The starting design was a nanobody (VHH) modelled against COP9 signalosome complex subunit 7a from Neoptera, and it rested on a largely helical patch of the target through its CDR2 loop. Everything here was computed rather than measured: the structures are models, and each outcome is a prediction of binding based on the modelled interface.

Target sequence: MTNMKDSATTTASSSSNPLEQFVLLAKSAKGAAAMELIRQVLSAPGVHVFGELLDMPNIKELENGPNINYYRTLKLFAYGTYRQYLENKDQLLELSIAEKKKLQHLTIVTLATKLKVRFL

Starting nanobody: QVQLVESGGGSVQAGGSLRLSCAASGYTSGLYARGWFRQAPGKEREGVAALNTLIGLTYYADSVKGRFTVSLDNAKNTVYLQMNSLKPEDTALYYCAAERDTGGNVGDLDDIDYWGQGTQVTVSA

Residues are numbered sequentially along each chain, without an antibody numbering scheme. The binder's L54 lay against target Y79 and made a backbone hydrogen bond to K75, while its neighbour I55 nestled against target K75 and L76. Binder G56 made a backbone hydrogen bond to target R72. Further along the loop, L57 sat against target N88, Q91 and L92, and T58 made backbone and side-chain hydrogen bonds with Q91. Each step was compared with the parent, meaning the best design up to that point.

## Step 1: G56R

The change G56R ranked worse than the parent. The glycine had bonded through its backbone to target R72, and with arginine there the model could no longer place the binder reliably. Glycine allows close approach and backbone angles that other residues find difficult, so a long side chain may simply not have fitted.

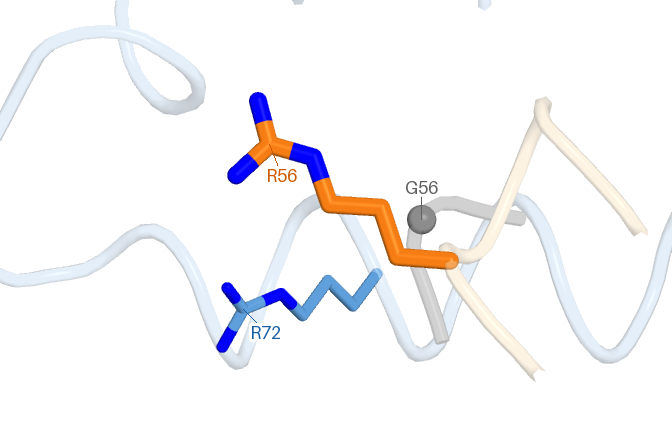
G56R beside target R72, with the old side chain in gray, the new one in orange and target residues in blue. These views use one predicted model apiece and draw its polar contacts as dashes; only those that persist from model to model count as bonds in the text.

## Step 2: L57W, T58I and D111A

Together, L57W, T58I and D111A weakened the modelled interaction, and no dependable pose emerged. Tryptophan is much bulkier than the leucine that had touched target N88, Q91 and L92, and isoleucine lacks the hydroxyl that threonine could offer Q91. Binder D111, in CDR3, had made no consistent target contact. The loss could not be assigned to any one change.

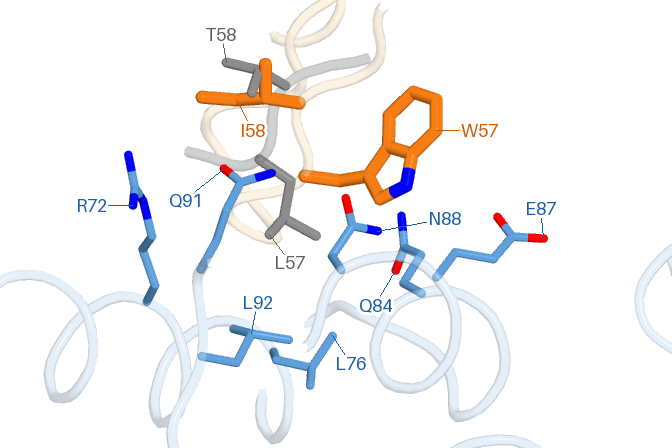
L57W and T58I, laid onto the parent's pose, near target N88, Q91 and L92.

## Step 3: L54F, G56A and L57F

A variant carrying L54F, G56A and L57F was less likely to bind, by the model, and its position on the target was uncertain. All three changes enlarged CDR2 residues that already touched the target, at Y79, R72 and the patch around N88 respectively. Crowding somewhere along the loop was plausible, but this step could not show where.

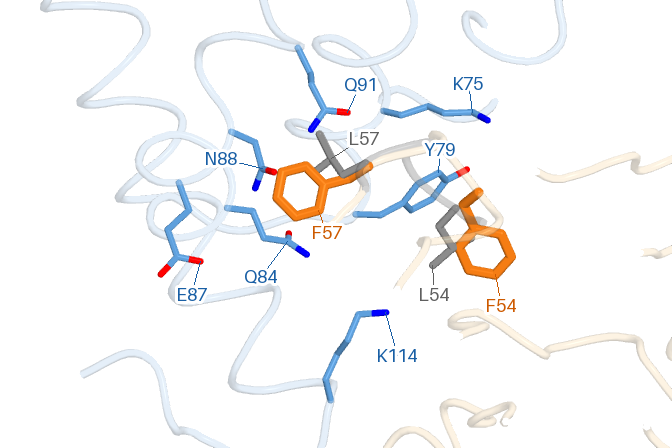
L57F and L54F, laid onto the parent's pose, with target K75, Y79, N88 and Q91 among the residues drawn.

## Step 4: L57F, T102D and N105R

With L57F, T102D and N105R, the modelled interaction got far stronger. Binder F57 met the same target residues as the leucine had, N88, Q91 and L92, now with a broad aromatic face. In CDR3, where neither original residue had held a contact, D102 grazed the oppositely charged target K114 and R105 found no lasting partner. The pose shifted, and binder Y59 gained a hydrogen bond to target N88.

No single change could be credited, although the result suggested that phenylalanine at 57 had not by itself been the problem in step 3. All three were carried forward in the new parent.

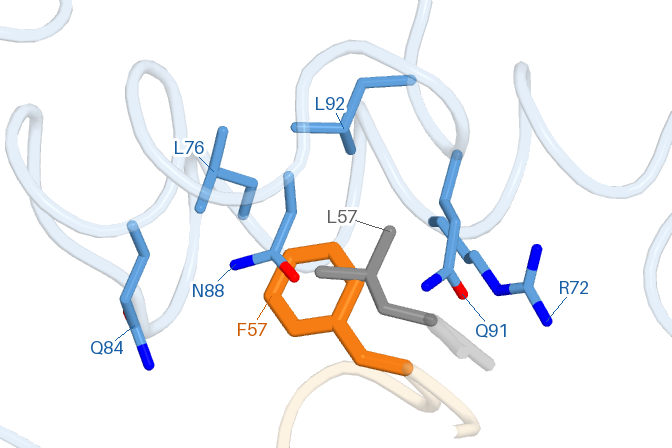
L57F among target residues including N88, Q91 and L92.

## Step 5: I55L

Swapping one isomer for another, I55L ranked worse. The isoleucine had lain against target K75, L76 and Y79, whereas leucine left L76 and reached G80. The binder moved, gaining hydrogen bonds from its L54 to target K75 and from its V106 and D108 to target Q84. It lost the backbone bonds from G56 to target R72 and from T58 to target Q91, along with F57's contact with Q91. The new bonds apparently did not make up for disturbing the CDR2 anchors.

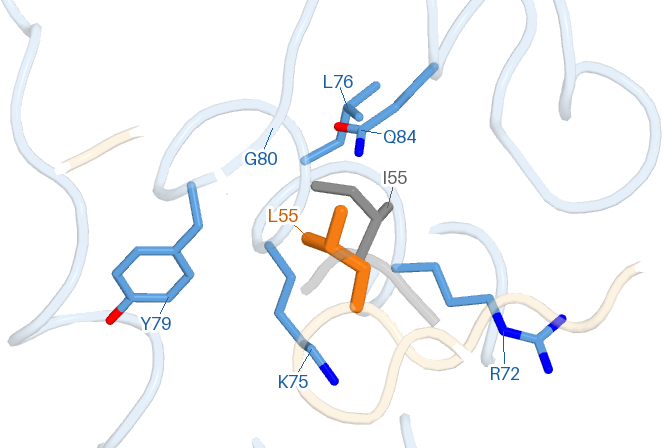
I55L beside target K75, L76, Y79 and G80.

## Step 6: F57T

F57T made the modelled interaction far weaker. The ring had covered target N88, Q91 and L92, and with threonine the model found no placement it could trust. A short, partly polar side chain probably could not span that surface.

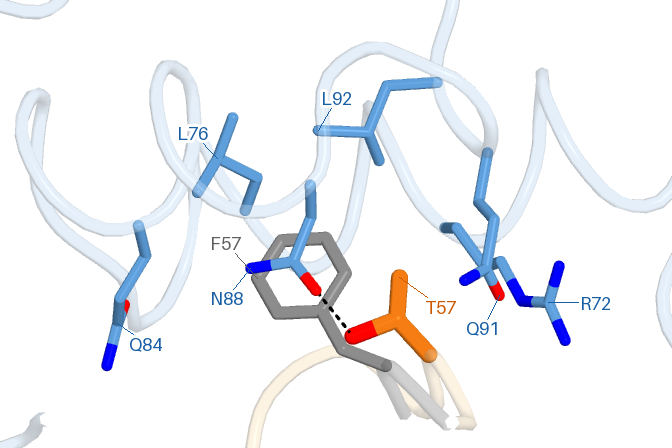
F57T with target N88, Q91 and L92 nearby.

## Step 7: G56D

The model judged G56D far less likely to bind. An aspartate might seem a natural partner for target R72, but the glycine's backbone bond to that residue gave way to an unresolved pose. Since both charges had now fared poorly here, limited room or backbone geometry was a better explanation than electrostatics.

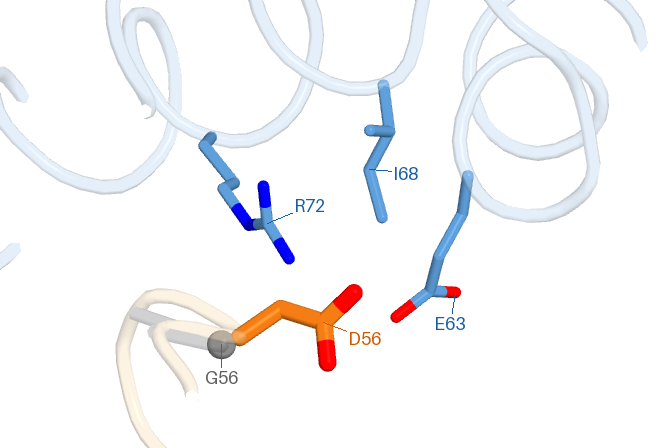
G56D, laid onto the parent's pose, near target E63, I68 and R72.

## Step 8: F57V

F57V ranked far below the parent, again without a well-defined complex. Valine is close to threonine in shape but wholly nonpolar, so the hydroxyl was unlikely to explain step 6. Both residues are short and branch next to the backbone, and both probably lacked the reach of leucine or phenylalanine toward target N88, Q91 and L92.

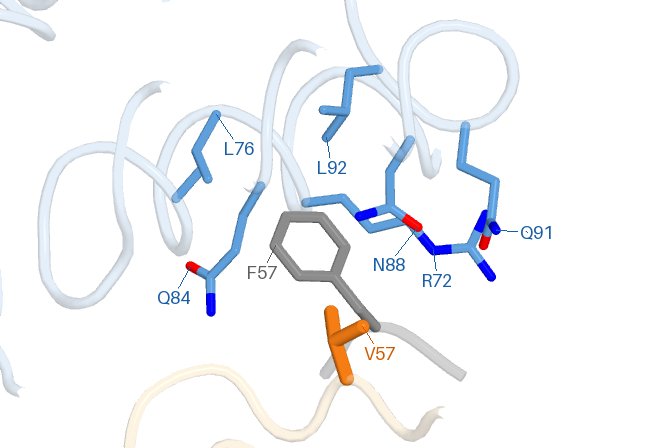
F57V facing target N88, Q91 and L92.

## Step 9: G56S, D101A and D111S

The combination of G56S, D101A and D111S was expected to hurt greatly, and the binder's placement became unreliable. Of the original residues, only G56 had held a steady contact, with target R72. That made the serine a reasonable suspect, though removing two CDR3 aspartates could also have altered that loop's shape.

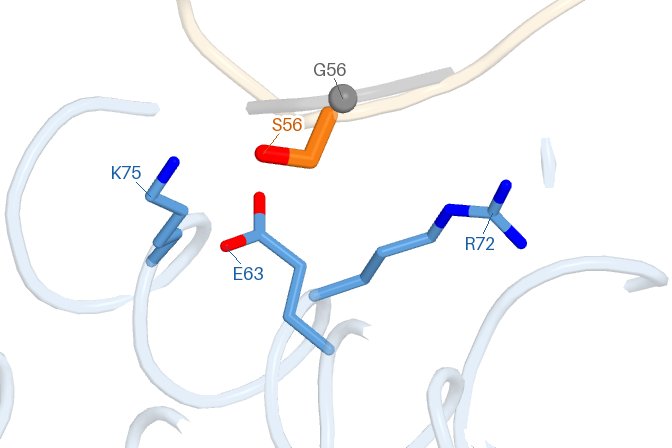
G56S, laid onto the parent's pose, near target E63, R72 and K75.

## Step 10: G107K

G107K, in CDR3, ranked better than the parent. Neither the glycine nor the lysine kept up any contact with the target, so the contacts did not explain the gain. The pose shifted, perhaps because replacing a flexible glycine changed how the loop lay. K107 was carried forward.

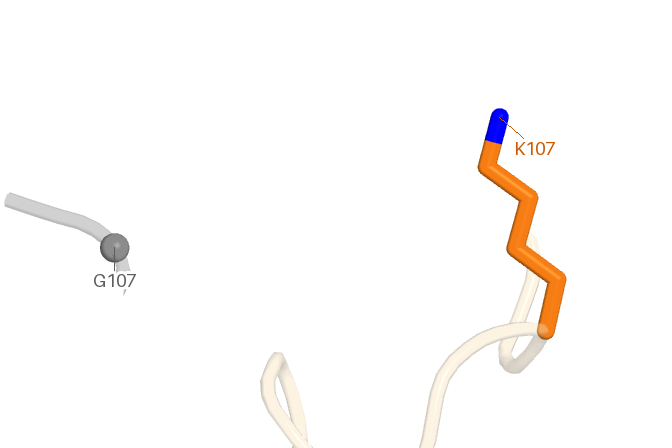
G107K, with the old binder laid onto the new pose and no target residue close enough to draw.

## Step 11: T53W

After T53W, the modelled interaction got stronger. This CDR2 position only brushed target K75, both before and after, so the large ring added no evident contact. It may have supported the neighbouring interface residues, but the reason remained unclear. This variant became the parent.

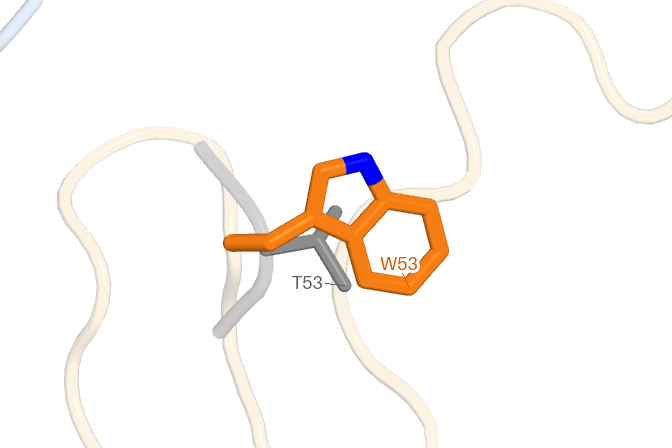
T53W, with no target residue near enough to be drawn.

## Step 12: I55L

Made again on the updated parent, I55L weakened the modelled interaction. Isoleucine now touched target R72, K75, L76 and Y79. Leucine kept L76 and Y79 but traded R72 and K75 for G80 and Q84, and binder Y59 no longer leaned on target N88. In both backgrounds leucine had drifted toward G80, suggesting that the position of the branch mattered as well as hydrophobicity.

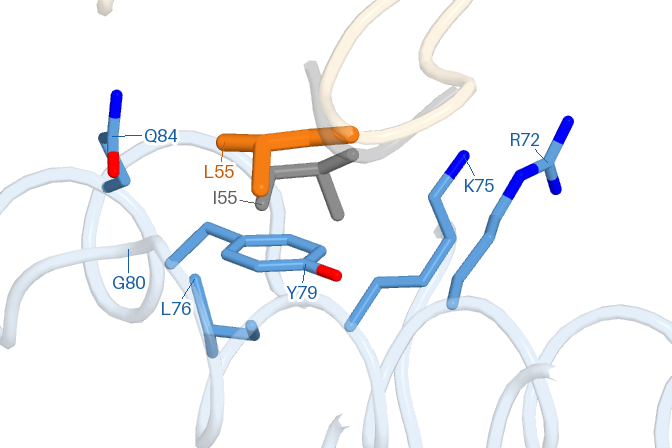
I55L among target R72, K75, L76, Y79, G80 and Q84.

## Step 13: L54V

L54V left the binder less likely to bind, by the model. The shorter valine lost the leucine's contact with target Y79. A backbone hydrogen bond to target K75 appeared, as did another from binder D102 to target Q84, but these seemed a poor exchange for nonpolar contact with the tyrosine ring.

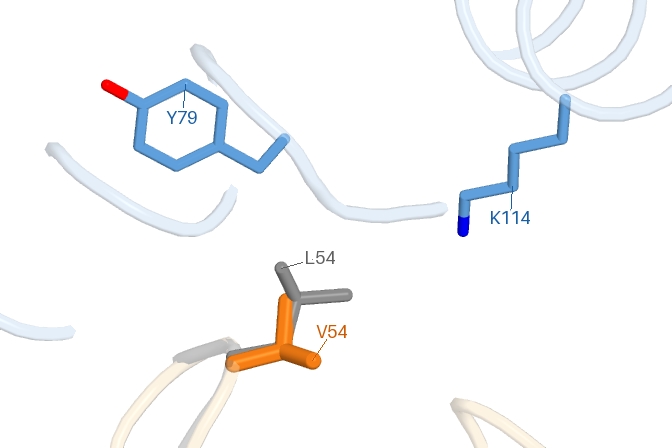
L54V near target Y79 and K114.

## Step 14: I55R

I55R ranked far worse, and the model could not settle on a binding position. Isoleucine had fitted against target L76, Y79, R72 and K75, the last two offering nonpolar stems beneath their charged tips. Arginine probably spoiled that compact fit while adding positive charge beside two basic residues.

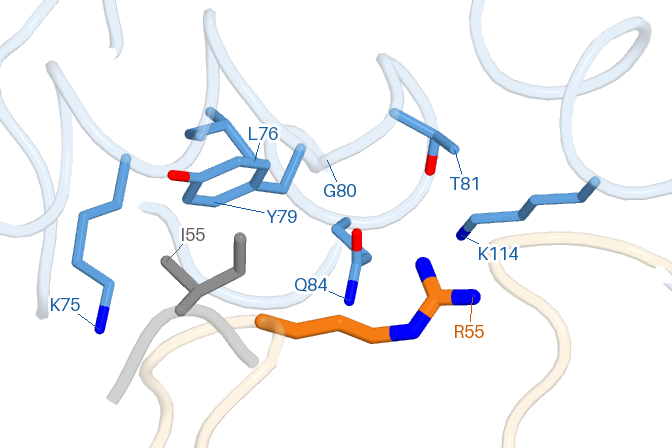
I55R, laid onto the parent's pose, near target K75, L76, Y79 and G80.

## Step 15: L54E

With L54E, the modelled interaction became far weaker. The glutamate still touched target Y79 and even formed a salt bridge with target K114, so the contacts alone did not explain the drop. One possibility was that stripping water from a carboxylate beside the ring cost more than the ion pair returned.

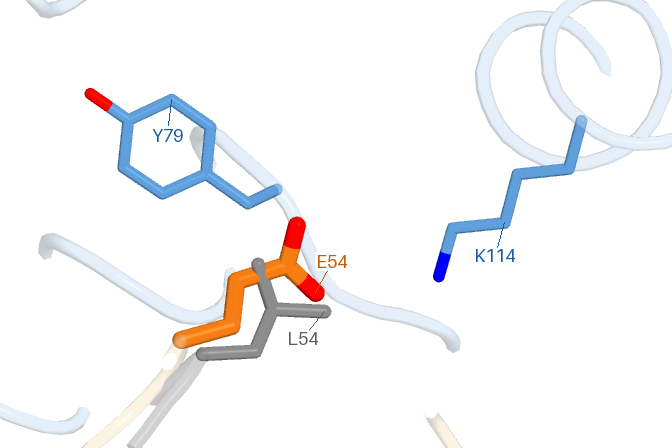
L54E beside target Y79 and K114.

## The final design

The best design was the one from step 11, carrying T53W, L57F, T102D, N105R and G107K. It ranked far better than the start, and its interface was predicted with confidence. CDR2 still supplied most of the contacts, while binder D102 in CDR3 now lay against target K114 and formed a salt bridge with it.

Final nanobody: QVQLVESGGGSVQAGGSLRLSCAASGYTSGLYARGWFRQAPGKEREGVAALNWLIGFTYYADSVKGRFTVSLDNAKNTVYLQMNSLKPEDTALYYCAAERDDGGRVKDLDDIDYWGQGTQVTVSA

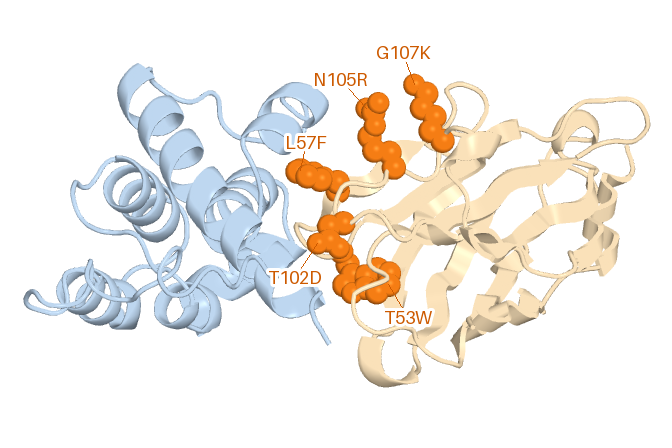
The whole final complex, with the target in pale blue, the binder in pale orange and side chains that differ from the start as orange spheres.

## What this target wants from a binder

The predictions favor an interface carried by binder positions 54 to 59. They prefer leucine at 54 against target Y79, isoleucine at 55 against target R72, K75, L76 and Y79, and glycine at 56, bonding through its backbone to R72. Position 57 is best served by a sizeable hydrophobic side chain such as phenylalanine, covering target N88, Q91 and L92. Binder T58 and Y59 add hydrogen bonds to target Q91 and N88, and D102 pairs with target K114, although none of these three was tested alone. W53 and K107 are also expected to help, for reasons the contacts leave open.

The predictions argue against adding a side chain at 56, shortening 54 or 57, moving the branch at 55, or placing glutamate at 54 or arginine at 55. In these models, extra hydrogen bonds or a new salt bridge did not compensate for disturbing the nonpolar fit of CDR2.